# Reading a nanobody interface one mutation at a time

The target is a DUF1871 domain-containing protein from *Acinetobacter*, and the sequence below may be just one domain of it. "DUF" marks a domain of unknown function.

Target: MNTEDKSDFFIHQLHEILLKDWDPKNIQKKPEFEDEYDSYIEDLLDIFAEENASQTQIVELLLYIEDTLSLKPNEKRAVSVADKIWQAFEEFIS

The binder is a nanobody, a single antibody domain that usually grips its target through three loops: CDR1, CDR2 and CDR3. Residues are numbered sequentially along each chain as shown.

Starting nanobody: QVQLVESGGGLVQPGRSLRLSCAASGYTGNFLFAAWYRQAPGKQRELVASILLSGETDYADSVKGRFTISRDNGKNTVYLQMNSLKPEDTAVYYCNVLFKRYWGQGTQVTVSS

The site is built mostly from target helices. It has a nonpolar face, including Phe10, Ile11, Leu45, Phe48, Ala49, Phe89, Phe92 and Ile93, edged by acidic residues such as Glu4, Glu42, Asp46 and Glu50, with Lys6 adding a positive charge. At the start, the nanobody's Leu32, Leu52, Leu53 and Phe99 cover much of the nonpolar face, while its Glu56 pairs with Lys6.

Structures and outcomes alike are computed, and nothing here has been tested in the lab. Each round changes the best design so far, and a variant replaces it only if it ranks higher.

## 1. p.Gly29Val

What happens when the small Gly29 in CDR1 becomes valine through p.Gly29Val? The variant is less likely to bind, by the model, so the starting design stays in place. Gly29 has only a slight contact with the target's Ala49. With valine there, the model no longer settles on a way for the two proteins to dock, so there are no new contacts to compare. Valine's extra bulk may be hard to fit at this spot.

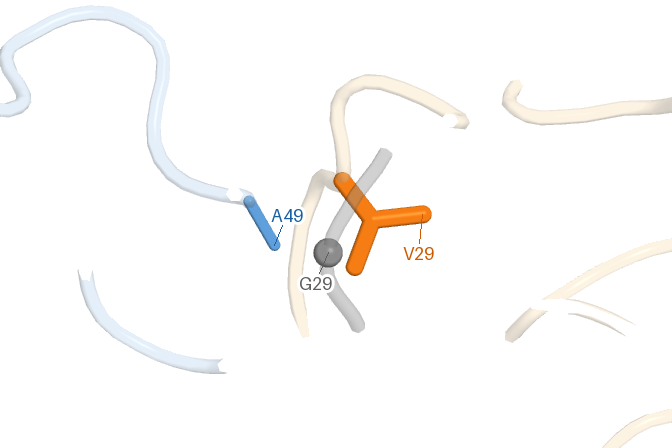
Close-up of p.Gly29Val near the target's Ala49, with the old side chain in gray, the new one in orange and the target in blue. Each close-up shows one of several predicted models, with close polar atoms joined by dashes; a bond that most other predictions lack is treated as absent in the text.

## 2. p.Asn30Tyr

Next door in CDR1, what does p.Asn30Tyr do? By the model, it is about as likely to bind as before, and the best design so far keeps its asparagine. Asn30 makes two hydrogen bonds to the backbone of the target's Ala49, one from its own backbone and one from its side chain. Tyr30 keeps the first, loses the second, and lies against Ala49, Glu50 and Glu51. The broader contact may roughly offset the lost bond.

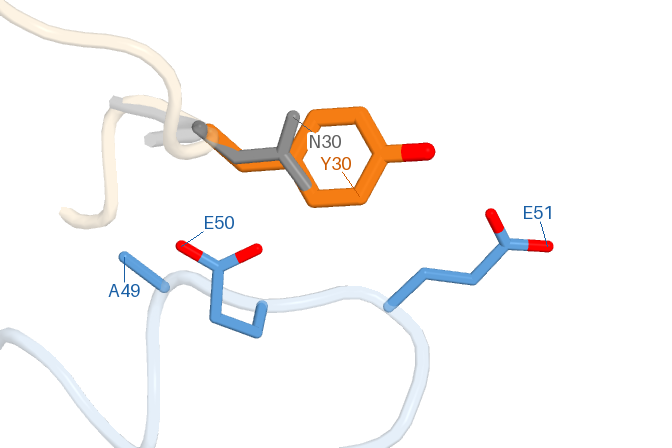
Close-up of p.Asn30Tyr beside target residues Ala49, Glu50 and Glu51.

## 3. p.Phe33Tyr with p.Phe99Arg

How does the design respond to two mutations together, p.Phe33Tyr in CDR1 and p.Phe99Arg in CDR3? The model makes this pair less likely to bind, and neither change is kept. Phe33 touches the target's Ser7, while Phe99 reaches Ser7, Ile11, Leu45 and Phe92. The double variant has no dependable docked arrangement. Arginine's charge suits those nonpolar neighbors poorly, which may contribute, but this round cannot separate the two mutations.

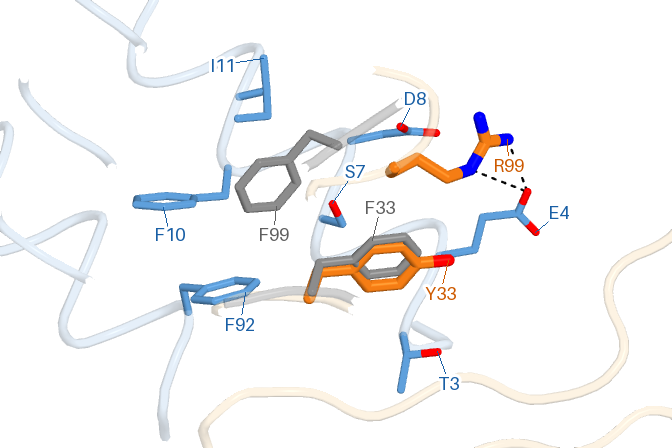
Close-up of p.Phe33Tyr and p.Phe99Arg, with target residues including Glu4, Ser7, Ile11 and Phe92.

## 4. p.Leu32Met with p.Ser50Thr

Can two modest swaps, p.Leu32Met in CDR1 and p.Ser50Thr in CDR2, be absorbed? Together they are far less likely to bind, by the model, so both original residues remain. Leu32 rests against the target's Leu45, Phe48 and Ala49, and Ser50 hydrogen-bonds to Thr3. Methionine is still nonpolar and threonine still has a hydroxyl, so the old contacts do not explain so large a drop. The variant's docking is also unresolved, which leaves the cause open.

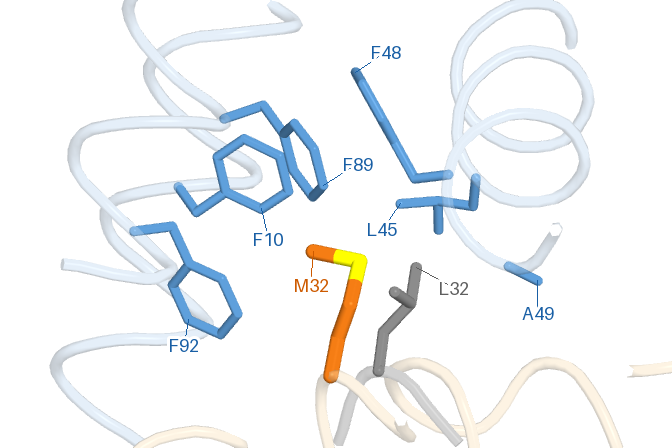
Close-up of p.Leu32Met, with target residues including Leu45, Phe48 and Ala49.

## 5. p.Leu32Tyr with p.Phe33Leu

What if the aromatic ring moves one place along CDR1, through p.Leu32Tyr and p.Phe33Leu? The prediction falls sharply: this variant is far less likely to bind, and the best design so far is unchanged. Leu32 sits on the target's Leu45, Phe48 and Ala49, with Phe33 beside Ser7. No reliable pose emerges for the new pair. Tyrosine is larger and more polar than leucine, so it may fit the nonpolar patch less well, though the shares of the two mutations are unknown.

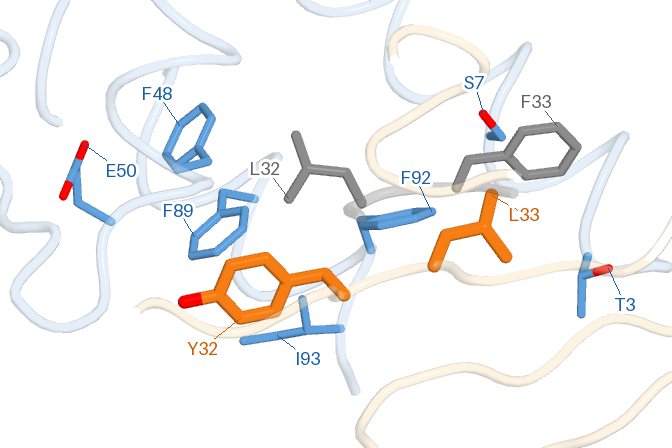
Close-up of p.Leu32Tyr and p.Phe33Leu, with target residues including Ser7, Phe48 and Phe89.

## 6. p.Leu53Arg

Does CDR2 accept a positive charge at its tip, as in p.Leu53Arg? By the model, the mutated design is far less likely to bind, and Leu53 is retained. That leucine contacts the target's Phe89 and Ile93, both nonpolar. The model cannot place the arginine variant with any confidence. Putting a charge where two nonpolar side chains were the neighbors is a plausible reason for the loss.

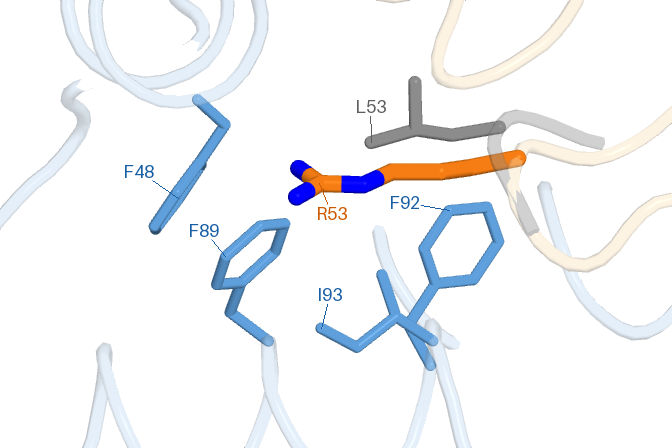
Close-up of p.Leu53Arg near target residues Phe48, Phe89, Phe92 and Ile93.

## 7. p.Phe33Tyr with p.Leu53Tyr

What do two tyrosines bring, one in CDR1 by p.Phe33Tyr and one in CDR2 by p.Leu53Tyr? This design is far more likely to bind, by the model, and both mutations are carried forward. Phe33 touched only the target's Ser7; Tyr33 still does, and also contacts Glu4 and hydrogen-bonds to it. Tyr53 keeps Ile93 but gives up Phe89.

Elsewhere, the binder's Leu98 now meets Ala49 and its Tyr102 hydrogen-bonds to Asp46, while Tyr37 loses its bond to Glu4. The hydroxyl that tyrosine adds at position 33 gives polar Glu4 a partner, which may help, but the gain belongs to the pair.

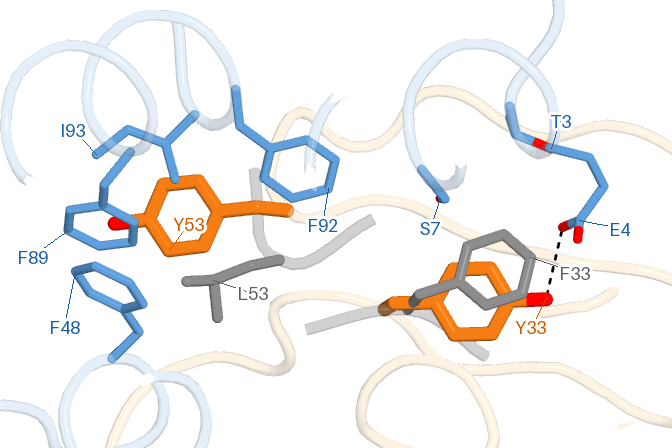
Close-up of p.Phe33Tyr and p.Leu53Tyr, with target residues including Glu4, Ser7, Phe89 and Ile93.

## 8. p.Phe99Arg

With Tyr33 and Tyr53 in place, what does p.Phe99Arg do on its own? It leaves the design far less likely to bind, by the model, so Phe99 stays. In the best design so far, this CDR3 residue lies against the target's Ser7, Phe10, Ile11, Leu45 and Phe92. The arginine version yields no trustworthy pose. Swapping a nonpolar ring for a charged chain among mostly nonpolar neighbors is a likely cause.

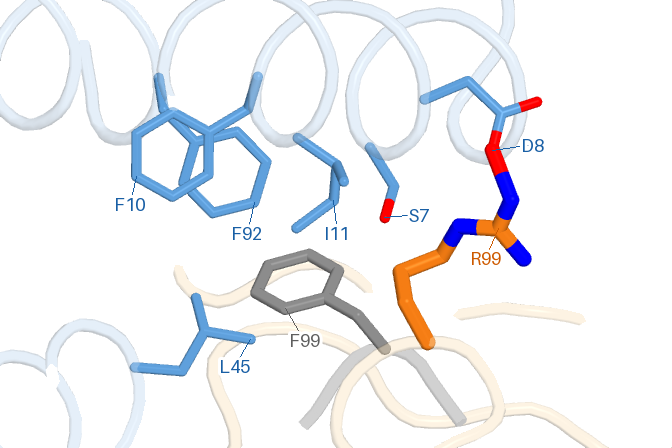
Close-up of p.Phe99Arg, with target residues including Phe10, Ile11, Leu45 and Phe92.

## 9. p.Asn30Arg

Position 30 comes up again, now on the two-tyrosine background: what does p.Asn30Arg change? The design becomes more likely to bind, by the model, and Arg30 joins the best design so far. Asn30 had no steady target contact in that background. The arginine side chain hydrogen-bonds to the backbone of the target's Phe48 and rests on Ala49, and the residue's own backbone bonds to that of Ala49.

Farther off, the binder's Leu47 and Asp58 now touch Met1, and Glu56 hydrogen-bonds to Asn2. Arginine's greater length may be what lets it reach a partner here.

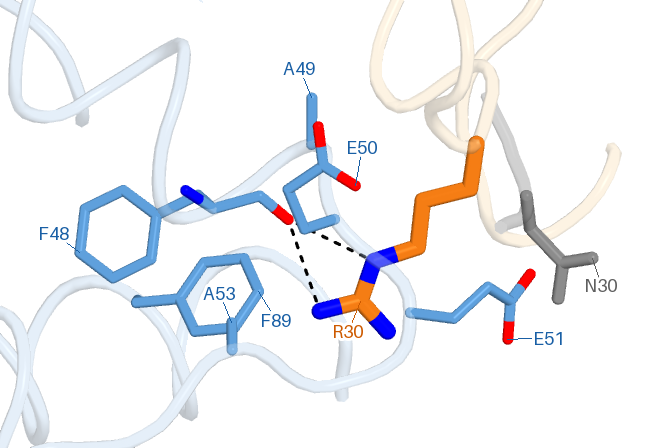
Close-up of p.Asn30Arg, with target residues including Phe48, Ala49 and Glu50.

## 10. p.Leu98Gly

How much does the leucine at position 98 of CDR3 matter, if p.Leu98Gly removes its side chain? The model rates the result less likely to bind, and Leu98 is kept. It sits against the target's Leu45 and Ala49, whereas Gly98 has no steady contact.

There are gains nearby: the binder's Lys100 forms a salt bridge with Glu4, and Arg101 touches Leu45. But Tyr27 loses Ala49, Leu47 loses Met1 and Glu56 loses its bond to Asn2. Losing nonpolar surface probably costs more than the new contacts return.

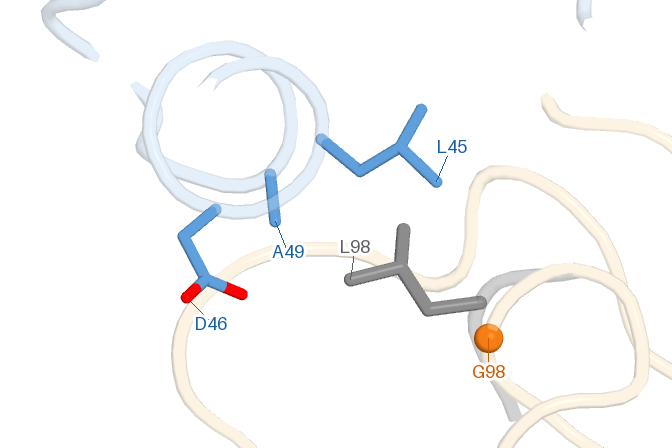
Close-up of p.Leu98Gly near target residues Leu45, Asp46 and Ala49.

## 11. p.Phe99Arg with p.Lys100Pro

What follows from changing neighbors in CDR3, with p.Phe99Arg and p.Lys100Pro together? The pair is far less likely to bind, by the model, and the best design so far stands. Here the binder shifts on the target. Arg99 touches Leu45 and Asp46 and forms a salt bridge with Asp46, but the broad contact made by Phe99 is gone. Position 100 has no steady contact before or after.

In the new pose, Tyr33 swaps its Glu4 bond for contact with Thr3, Leu98 reaches Phe10 and Ile11, Arg30 loses its bond to Phe48 and Leu47 leaves Met1. The salt bridge does not appear to make up for the lost nonpolar contact, although proline's share is unclear.

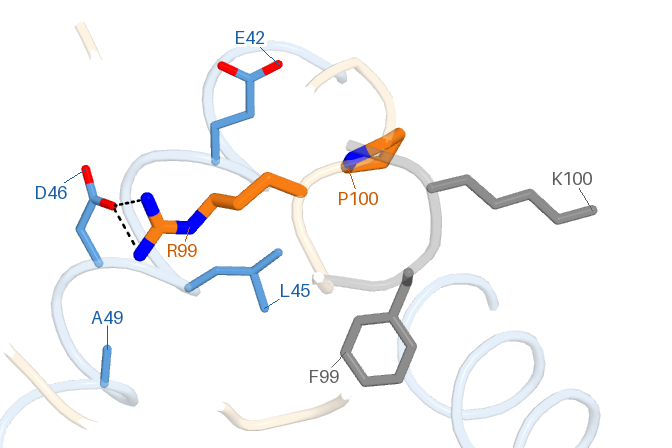
Close-up of p.Phe99Arg and p.Lys100Pro with the old binder laid onto the new pose, near target residues Glu42, Leu45, Asp46 and Ala49.

## 12. p.Phe99Arg with p.Arg101Lys

And if the positive charges in CDR3 are rearranged, by p.Phe99Arg and p.Arg101Lys? This too is far less likely to bind, by the model, and neither mutation is adopted. Arg101 contacts the target's Glu42 and forms salt bridges with Glu42 and Asp46. In the variant, Arg99 takes over both salt bridges and also touches Leu45, while Lys101 has no steady contact.

Tyr33 trades its Glu4 bond for contact with Thr3, Tyr37 bonds to Glu4, and Leu98 gains Ile11. Tyr27 loses Ala49, and Leu32 loses Phe89. The charge pairing survives while Phe99's nonpolar contact does not, which may explain the fall.

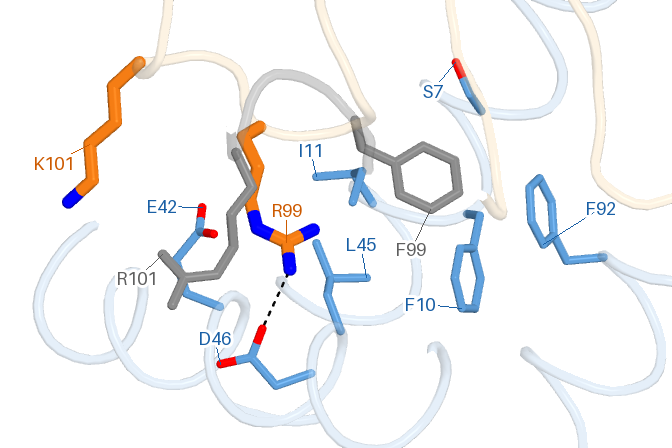
Close-up of p.Phe99Arg and p.Arg101Lys, with target residues including Ile11, Glu42, Leu45 and Asp46.

## 13. p.Tyr27Ile with p.Phe99Arg

What is the effect of p.Tyr27Ile in CDR1 when p.Phe99Arg is made alongside it? Binding is predicted to be far less likely, so Tyr27 and Phe99 both remain. Tyr27 lies against the target's Ala49, and Phe99 covers its wider nonpolar patch. No firm arrangement comes out for the variant. Arginine's charge is again a poor match for that patch, but isoleucine's effect cannot be read from this round.

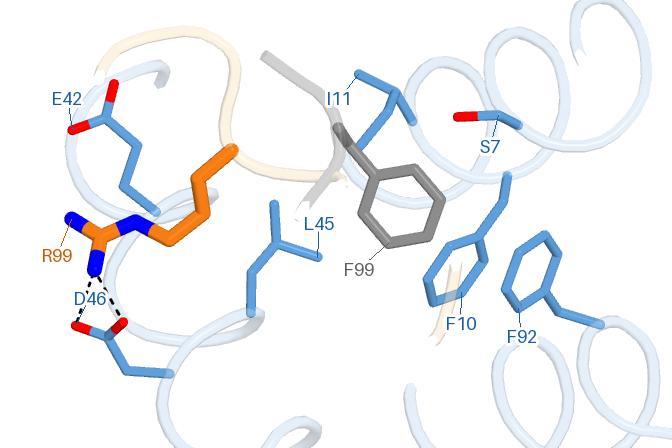
Close-up of p.Phe99Arg, with target residues including Phe10, Ile11, Leu45 and Asp46.

## 14. p.Ala34Ser with p.Phe99Arg

Does anything change with p.Ala34Ser in CDR1 beside p.Phe99Arg in CDR3? By the model, the double variant is far less likely to bind, and it is set aside. Ala34 has no steady target contact, so the interface offers little to say about serine there. Phe99 does have contacts to lose, and the model finds no stable docking without it. Its replacement by a charged residue may well matter, but the pair is not separated here.

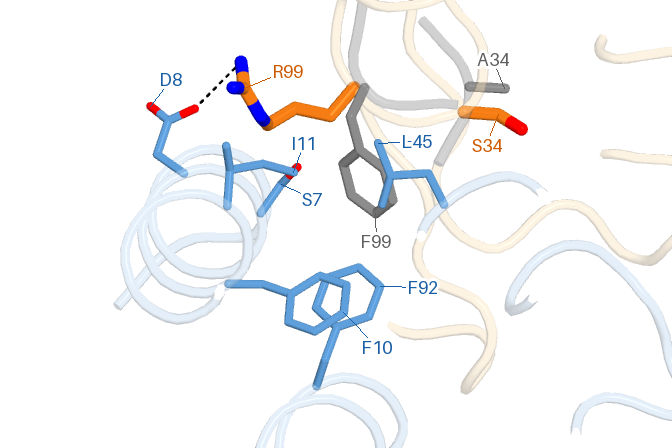
Close-up of p.Ala34Ser and p.Phe99Arg, with target residues including Ser7, Phe10, Ile11 and Phe92.

## 15. p.Phe99Arg

Now that Arg30 is present, how does p.Phe99Arg behave alone? It is once more far less likely to bind, by the model, and Phe99 holds its place. The phenylalanine's contacts are the same as in round 8: Ser7, Phe10, Ile11, Leu45 and Phe92. Again, the arginine variant gives no convincing pose.

This round isolates the mutation on the background used in rounds 11 to 14. Arginine at 99 is enough for a large predicted loss, so those rounds say little about the mutations that came with it.

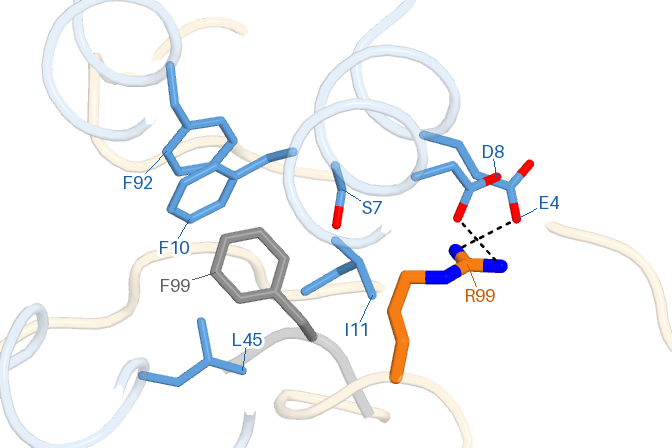
Close-up of p.Phe99Arg, with target residues including Glu4, Phe10, Ile11 and Phe92.

## 16. p.Leu98Gly with p.Arg101Lys

What if p.Leu98Gly is combined with p.Arg101Lys? The combination is far less likely to bind, by the model, and the best design so far carries on unaltered. Gly98 again lacks the contacts Leu98 makes with Leu45 and Ala49. Lys101 keeps the salt bridges to Glu42 and Asp46 but loses the closer contact with Glu42.

Lys100 pairs with Glu4 and Glu56 touches Lys6, while Tyr27, Leu47 and Glu56 lose the same contacts as in round 10. Glycine alone gave a smaller drop, so lysine may add to the harm, at least in this pairing.

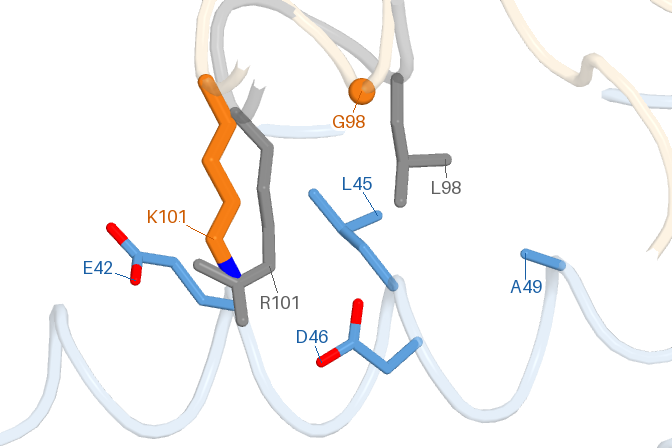
Close-up of p.Leu98Gly and p.Arg101Lys near target residues Glu42, Leu45, Asp46 and Ala49.

## 17. p.Thr28Lys with p.Lys100Pro

Can CDR1 take a positive charge at position 28, with p.Thr28Lys made together with p.Lys100Pro? The model says this is far less likely to bind, and both mutations are dropped. Thr28 hydrogen-bonds to the target's Glu50, and Lys100 has no steady contact. Lysine's charge should be compatible with Glu50, so the contacts do not explain the result. The docking is unresolved, and the two effects cannot be divided.

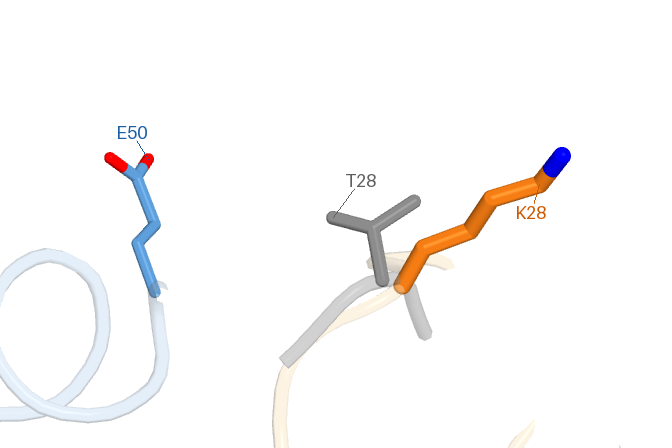
Close-up of p.Thr28Lys beside the target's Glu50.

## The final design

The best design overall is the one from round 9, carrying p.Asn30Arg, p.Phe33Tyr and p.Leu53Tyr. By the model, it is far more likely to bind than the starting nanobody, though its predicted interface is only moderately confident.

Final nanobody: QVQLVESGGGLVQPGRSLRLSCAASGYTGRFLYAAWYRQAPGKQRELVASILYSGETDYADSVKGRFTISRDNGKNTVYLQMNSLKPEDTAVYYCNVLFKRYWGQGTQVTVSS

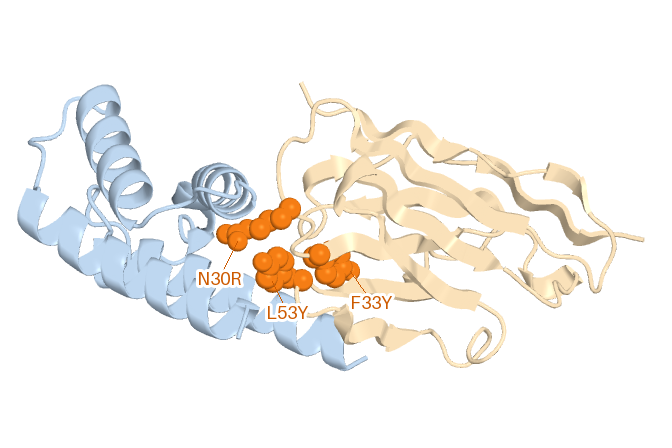
The whole final complex, with the target in pale blue, the binder in pale orange and the side chains that differ from the start as orange spheres.

## What this target wants from a binder

The predictions favor a nonpolar core with polar contacts around it. Position 99 is the clearest case: a large nonpolar side chain, here phenylalanine, suits the patch formed by Phe10, Ile11, Leu45 and Phe92. Arginine there is best avoided, even when it finds an acidic partner. Position 98 also favors a nonpolar side chain over glycine. Leucine remains the safest choice at 32, though both alternatives were tried only alongside other mutations.

Around that core, tyrosines at 33 and 53 are favored as a pair, with Tyr33 reaching Glu4 and Tyr53 meeting Ile93. Arginine at 53 is disfavored. At 30, a long side chain that can hydrogen-bond, such as arginine, is favored on the tyrosine background, while tyrosine made little difference in the original one. At 29, small glycine is preferred to valine.

Charge matters at the edges. Arg101 suits Glu42 and Asp46, and lysine looks like a weaker substitute, although it was never tested alone. Glu56 suits Lys6, and Asp58 hydrogen-bonds to Asn2 and Thr3; both look worth keeping from their modelled contacts, but neither was mutated. Thr28 and Ser50 also make hydrogen bonds, to Glu50 and Thr3, and the evidence against changing them comes only from paired mutations. Overall, the predictions favor keeping charge off the nonpolar patch and placing it where the target offers an opposite charge or a hydrogen-bonding partner.